# Side chain by side chain: a minibinder for a plant glutathione transferase

The target was a glutathione transferase from a monocot plant (Petrosaviidae), one of a family of enzymes that attach glutathione to reactive compounds. Its binding site combined helices and loops, with hydrophobic, polar and charged side chains.

Target sequence: MVVKIYGTGTAVCSQRVMHCLVELGVEFELVEVNLEKMEHKKPEYMAKQPFGQVPYIVDGDFELFESRAIVRYYGAKYVGKGPNLLGRTLEEKARVDQWLDAEAINYNPLVFPIVFNLFVLPRSGVPGNKAEAEAAVEKLDKVLEIYERQLSKTKYLAGNEFTLADLTHIPATRYLVENCNMDHLITGKKHVKAWWEDITSRPAWKKTMSFVESRVSHFYP

The starting binder had 67 residues and three helices: MLTERYKKAHERIMKLLKEHRKNPWKENTPELLEILEDLEVEAKLPEAKKDLDRLRKLVKMSSSFKT

Predicted starting complex, target first:
Amino acid sequence: MVVKIYGTGTAVCSQRVMHCLVELGVEFELVEVNLEKMEHKKPEYMAKQPFGQVPYIVDGDFELFESRAIVRYYGAKYVGKGPNLLGRTLEEKARVDQWLDAEAINYNPLVFPIVFNLFVLPRSGVPGNKAEAEAAVEKLDKVLEIYERQLSKTKYLAGNEFTLADLTHIPATRYLVENCNMDHLITGKKHVKAWWEDITSRPAWKKTMSFVESRVSHFYP
Amino acid sequence: MLTERYKKAHERIMKLLKEHRKNPWKENTPELLEILEDLEVEAKLPEAKKDLDRLRKLVKMSSSFKT
Repeated sequence: MVVKIYGTGTAVCSQRVMHCLVELGVEFELVEVNLEKMEHKKPEYMAKQPFGQVPYIVDGDFELFESRAIVRYYGAKYVGKGPNLLGRTLEEKARVDQWLDAEAINYNPLVFPIVFNLFVLPRSGVPGNKAEAEAAVEKLDKVLEIYERQLSKTKYLAGNEFTLADLTHIPATRYLVENCNMDHLITGKKHVKAWWEDITSRPAWKKTMSFVESRVSHFYP
Repeated sequence: MLTERYKKAHERIMKLLKEHRKNPWKENTPELLEILEDLEVEAKLPEAKKDLDRLRKLVKMSSSFKT
């Protein structure tokens, strides 16, 4: 059975799941959820994803939502296929989980208000709250100083191999860099810059973005 | 000629957008669905069509970033 991802190519969390599956060389189908018509908020969809968000996956009889849980699931299911996304020893796995939680708790909540106020609202014809965006930028810059110190010690956040700890950052950070004119938060820090360039240069990430741009529904490894 | 349904829908959009600027994490799904329905009924009005297209784009873009 082909993994079905219910979501859309532009959604940050859908991209996170797609990138993970591409890294693992796993075939999938992107089943379009029409966010513009609010399909994700209708009762039929919410019976599957109770928060009315994308994505959720269907893998045979197994269903799951929360993109960070989904990528952990596939990292474990496909151990030995592609990069080791979860770590190997108990301690390595704990380090991966540490930085995954840091991304979800300390990083992503700062990126969202920046992207929302500087990109989403203006593109929808509504001015954003610049003061809110600026406050979030100041806080994010401090978080990135913590990242800079960590990345001065190891090539990636959780150690010397690319893992889910790095992967989960990519889709939201791309919007920050490319659509909010905030690349200086990254490029102004030597090790964060090198890290960002390395993780976005991965063939699997480039294939993910090509897939999204092609608007084809099936990914064949 | 603007209708009362359109004027009320437009007023609700402006209030909603002001609230979203203050708190982009706030969920307003039931209210958004009501506004979309009213605008669709009024879609012959050019002003309602503009507001409908704008609101649909806002919903798509904001939903693309929620986890």

All structures and binding effects described here were computed, and none was measured in a laboratory. Each mutant was made from the best design so far and compared with it, and substitutions always refer to the binder.

## 1. K57F and T67G

K57F with T67G made predicted binding much stronger. In binder helix 3, K57 had hydrogen-bonded to the backbone of target R123, whereas F57 lay against target F119, V120 and R123. At the binder's C-terminus, T67 had only grazed the surface, but G67 formed backbone hydrogen bonds with target S67.

The ring probably buried a hydrophobic patch, while flexible glycine may have let the tail settle closer. Neither substitution was tested alone, and both were carried forward.

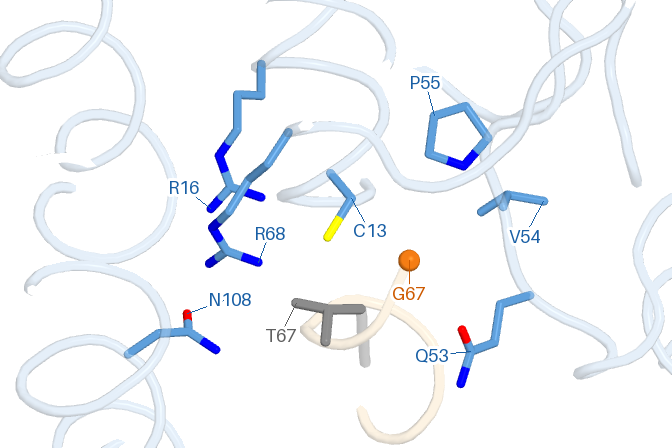
T67G near target C13, R16, Q53 and R68, with the old side chain in gray, the new residue in orange and target residues in blue. Each close-up shows one of several predicted models, with close polar atoms joined by dashes; the description keeps to bonds found in a majority of the models.

## 2. L2Q, F57R and S64D

Predicted affinity decreased sharply following L2Q, F57R and S64D, and no reliable bound arrangement emerged. Binder L2 had made no lasting contact, but F57 had covered a hydrophobic patch, and S64 had sat against target A11 while pairing backbones with target V12. Charges at these two close contacts may have been costly to bury. The mutant was dropped.

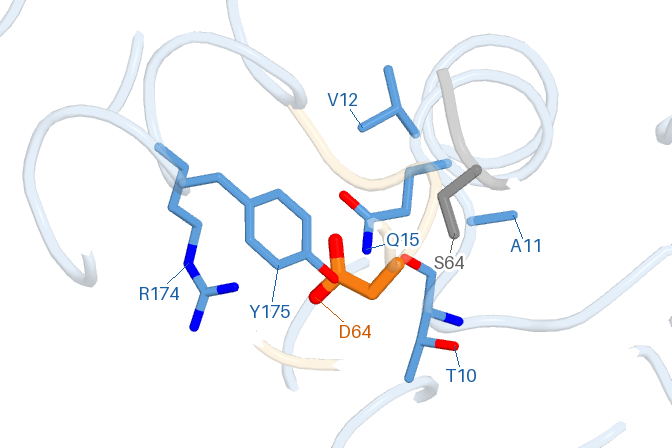
S64D, laid onto the earlier design's pose, near target T10, A11, V12 and Y175.

## 3. F57I and M61Y

The computed effect of F57I with M61Y was reduced target engagement. In binder helix 3, I57 only brushed target V120 and S124. M61 had reached target F119, V120 and Y175, but Y61 kept just V120. Short, branched isoleucine and rigid tyrosine may have fitted this patch less well, suggesting that shape mattered alongside hydrophobicity. Neither was kept.

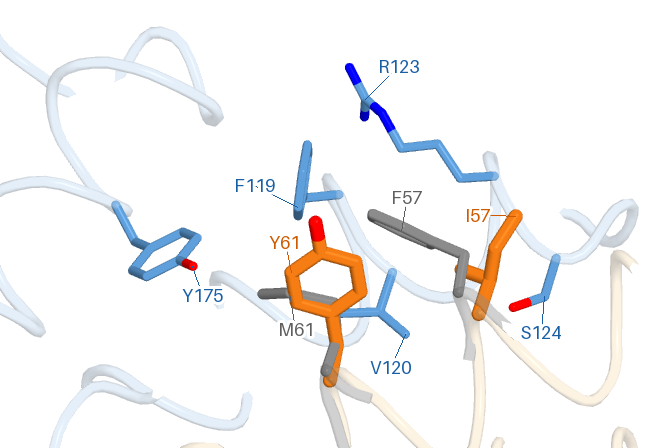
F57I and M61Y beside target F119, V120, R123, S124 and Y175.

## 4. V59F and F65I

With V59F and F65I, binding was predicted to be far poorer. Binder position 59 touched target M38 both before and after. In the binder's tail, however, F65 had nestled among target V12, F112, V115, A172 and Y175, with a backbone hydrogen bond to target N108, and I65 retained only F112. An underfilled pocket was a plausible cause, though the bulk of F59 could have contributed. Both were discarded.

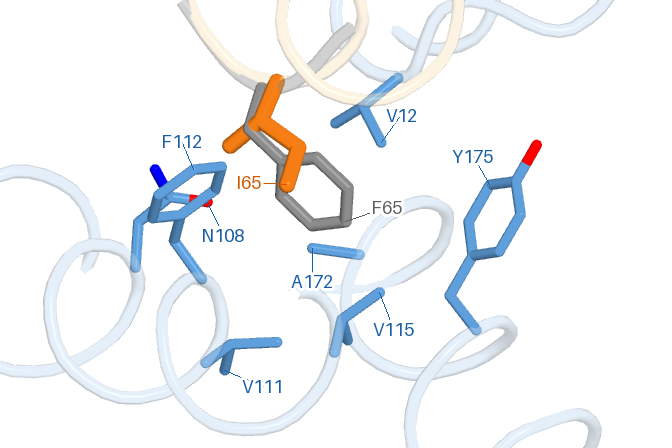
F65I among target V12, F112, V115, A172 and Y175.

## 5. L17Y, L36R and R54Y

For L17Y, L36R and R54Y, one in each binder helix, the model expected binding to fall steeply. The contacts did not explain this: Y17 still met target V126, R36 still met target M38, and Y54 still met target S124 and G125. Binder R36 also reached target K37, so charge repulsion was one possibility. The best design so far stood.

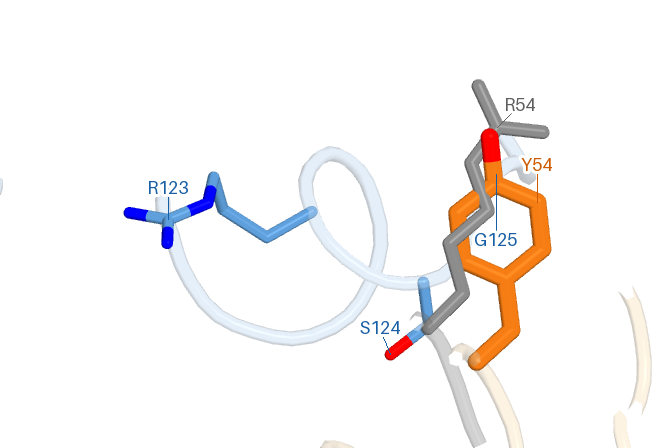
R54Y next to target R123, S124 and G125.

## 6. R21F and G67S

R21F with G67S made modelled binding weaker. In binder helix 1, R21 had touched target L121 and N129 and hydrogen-bonded to the backbone of target P127 and G128. F21 rested on target G128 and N129, but its ring could not donate those bonds, a likely cost. The new binder serine kept the tail's hydrogen bonds and added contact with target Q53. The pair was set aside.

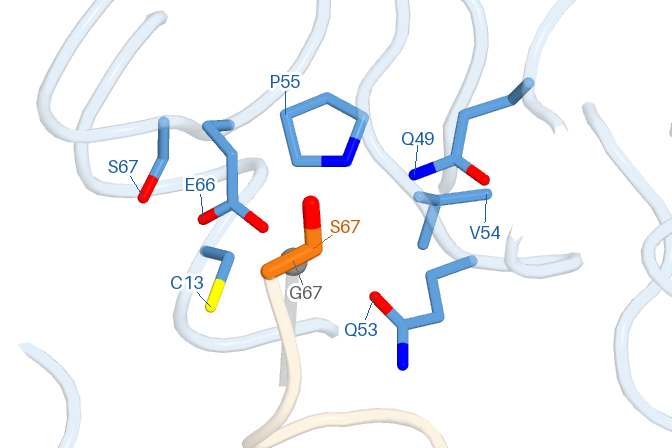
Binder G67S near target Q53, E66 and S67.

## 7. L33F and F65R

Following L33F and F65R, computed affinity decreased greatly, and the binder could not be placed with confidence. L33, in binder helix 2, had leaned on target M38, while F65 had filled the hydrophobic pocket. Arginine would have had to shed water to enter that nonpolar space, which seemed the likelier problem. Neither substitution went forward.

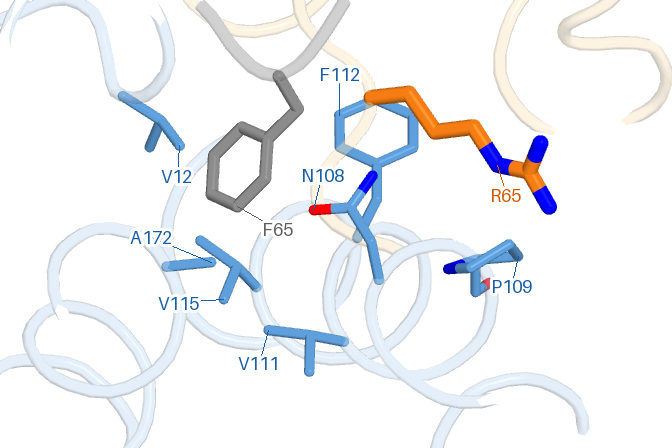
F65R, laid onto the earlier design's pose, among target V12, F112, V115 and A172.

## 8. S62F and F65Y

Predicted target engagement was greatly reduced by S62F with F65Y. Binder F62 made fuller contact with target F116 than serine had, but Y65 kept only target F112 and lost the backbone bond to target N108. The pocket may have had no room for a hydroxyl, or the new ring at 62 may have displaced the tail. The mutant was rejected.

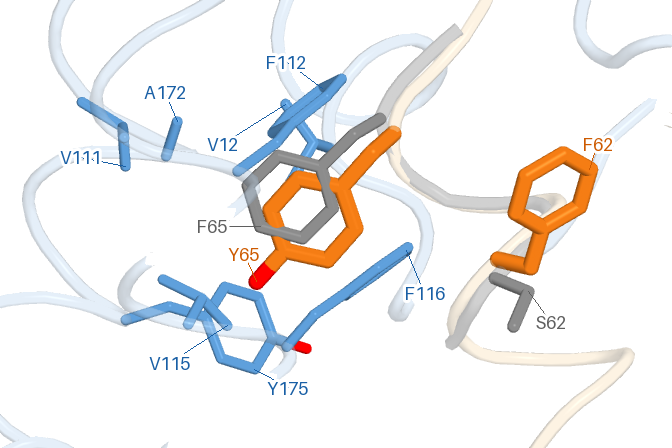
F65Y and S62F with target V12, F112, F116 and Y175.

## 9. M61Y and G67S

With M61Y and G67S, binding was expected to be poorer. This time binder Y61 kept all of methionine's partners, and the terminal serine added a hydrogen bond to target Q49, so the local contacts offered no explanation. Elsewhere some contacts formed, while binder T29, L36 and K60 parted from target K41, M38 and L35, respectively, hinting at a shifted fit. The best design so far was unchanged.

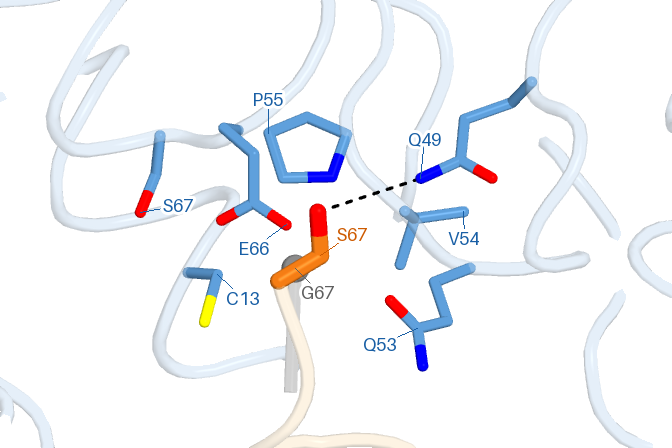
Binder G67S beside target Q49, Q53 and S67.

## 10. R21Q and M61N

For R21Q with M61N, the model expected binding to fall. Binder Q21 held the hydrogen bond to target P127 but lost the one to G128, and N61 touched target V120 without reaching F119 or Y175. Glutamine offered fewer donors than arginine, and asparagine less nonpolar surface than methionine, so either could have contributed. Both were left behind.

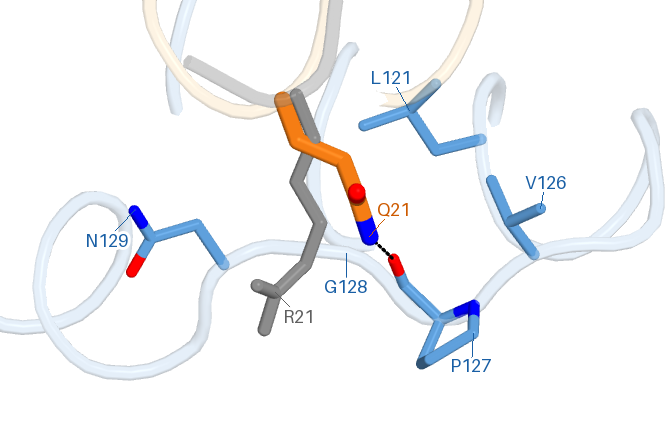
R21Q against target L121, V126, P127, G128 and N129.

## 11. W25K and F57R

W25K with F57R made predicted binding far weaker and left no trustworthy complex. W25, in the binder's first connecting loop, had contacted target F112, and F57 had covered target F119 and V120. Both rings gave way to positive charges, probably a poor match for those surfaces, particularly with target R123 near binder position 57. The mutant was dropped.

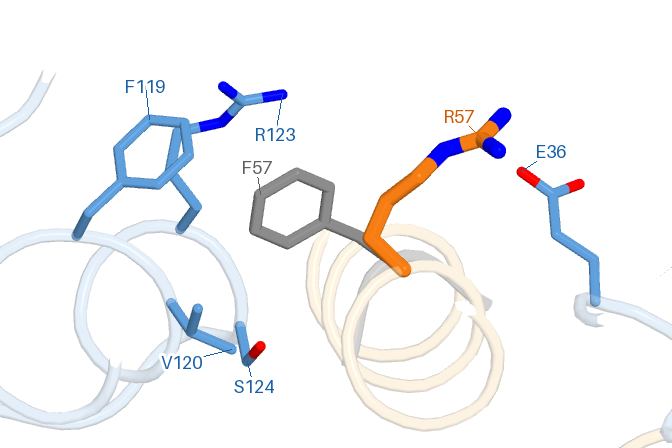
F57R, laid onto the earlier design's pose, near target F119, V120 and R123.

## 12. R54K, M61R and F65W

Modelled affinity decreased steeply following R54K, M61R and F65W, and the binder's placement was too uncertain to read new contacts. R54K preserved the charge beside target S124 and G125. More disruptive, presumably, were a charge in place of binder M61 and a larger ring in the pocket that had held F65. None was retained.

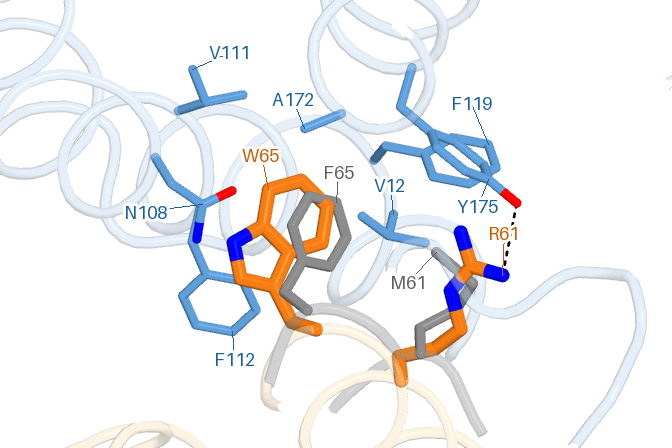
F65W and M61R with target V12, F112, F119 and Y175.

## 13. P24L and S62M

Under P24L and S62M, computed target engagement was comparable to that of the best design so far. In the binder loop, P24 had touched target F112, F116 and E132, whereas L24 found no stable partner. Meanwhile binder M62 settled against target F116, which serine had only skimmed. Gains and losses may have cancelled, and the pair was not adopted.

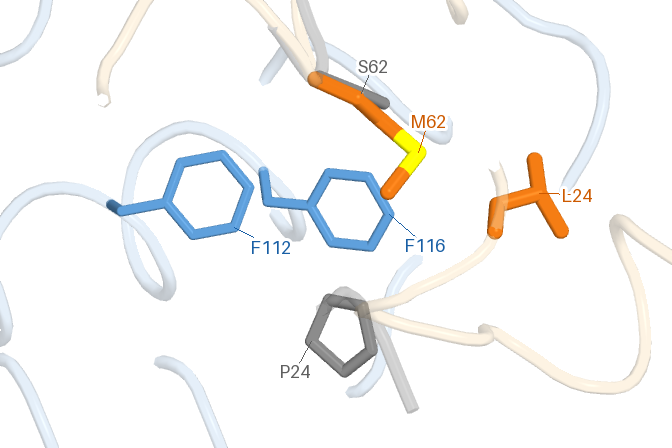
P24L and S62M near target F112 and F116, with the old binder laid onto the new pose.

## 14. I13F and N28P

With I13F and N28P, binding was predicted to be better. Neither original residue had made steady contact. F13, in binder helix 1, just grazed target S124, while P28 in the loop rested against target M38 and K41, as binder V59 and T29 lost their contacts there. Proline may have stiffened the loop and supplied nonpolar surface, though its effect was not isolated. Both substitutions were carried forward.

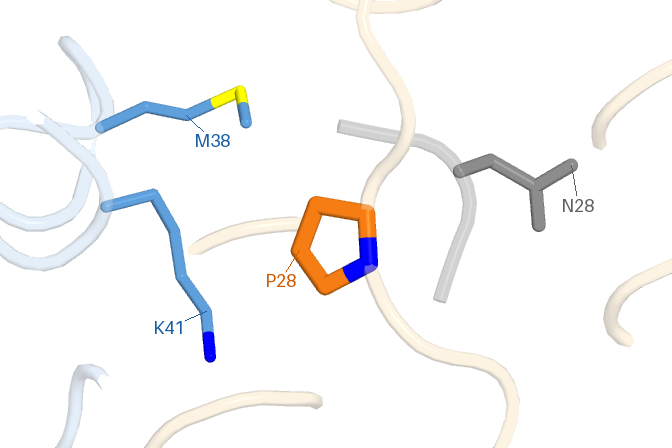
N28P beside target M38 and K41.

## 15. P28L, L32T and L33E

For P28L, L32T and L33E, the model expected binding to rise. Binder L28 kept contact with target K41 but not M38. In binder helix 2, T32 and E33 both stayed against target M38, and E33 added a salt bridge to target K42.

Glutamate plausibly suited this spot because its methylene groups could touch methionine while its charged tip reached lysine. Proline at 28 evidently was not essential here. All three substitutions entered the best design so far.

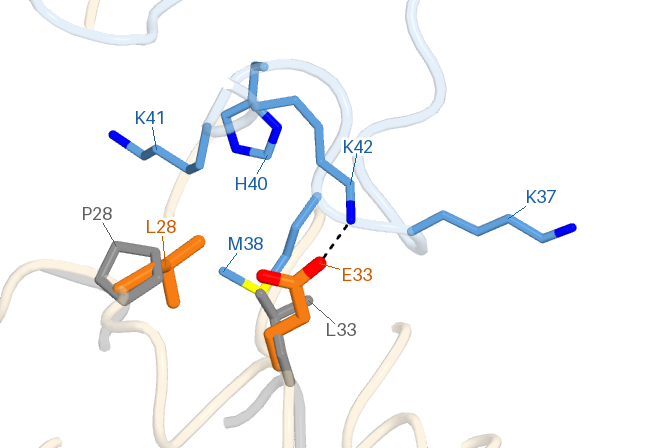
P28L and L33E near target M38, K41 and K42.

## 16. F13E, S63Q and F65I

F13E, S63Q and F65I made predicted binding weaker. Binder E13 lost a faint contact with target S124, and Q63 gave up serine's hydrogen bond to target H40. Binder I65 touched target N108 and F112, with a backbone bond to N108, but left the rest of the pocket. As in mutant 4, isoleucine seemed too small for that space. The mutant was not kept.

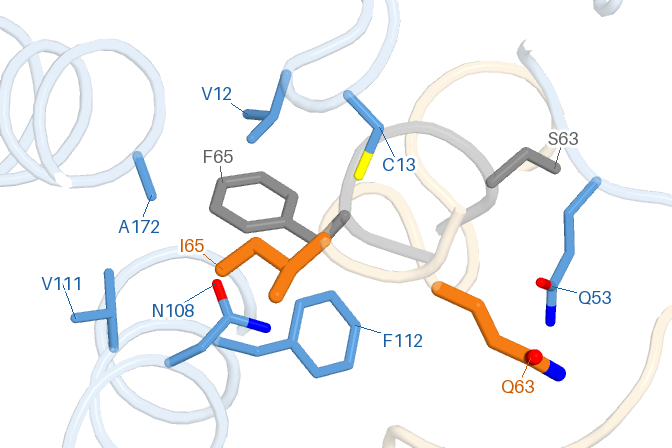
F65I and S63Q among target V12, Q53, N108 and F112.

## The final design and what the target wanted

Mutant 15 was the best design overall, with predicted binding far better than that of the start. It carried I13F, N28L, L32T, L33E, K57F and T67G.

Final sequence: MLTERYKKAHERFMKLLKEHRKNPWKELTPETEEILEDLEVEAKLPEAKKDLDRLRFLVKMSSSFKG

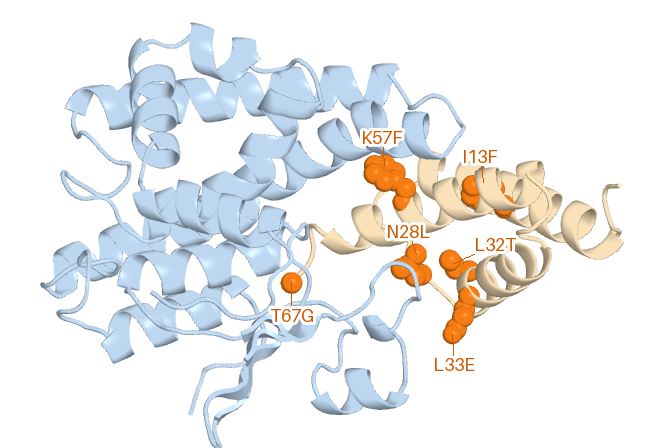
The whole final complex, with the target pale blue, the binder pale orange and side chains that differ from the start as orange spheres.

The predictions favored a hydrophobic core to the interface, built on binder helix 3 and the tail. Phenylalanine at 65 filled the pocket lined by target V12, F112, V115, A172 and Y175, while phenylalanine at 57 and flexible methionine at 61 covered target F119 and V120. Small residues suited the close approaches nearby: serine at 63 beside target H40, serine at 64 beside target A11 and V12, and glycine at 67 against target S67.

Around that core, the predictions favored arginine at binder position 21, donating hydrogen bonds to the backbone of target P127 and G128. They also favored proline or leucine at 28 against target K41, and glutamate at 33 between target M38 and K42.

They disfavored mutants with charges at binder positions 57, 61, 64 or 65, and every tested replacement of F65, even by another aromatic residue. Because substitutions always came in groups, each preference remained an inference, best supported where several mutants agreed.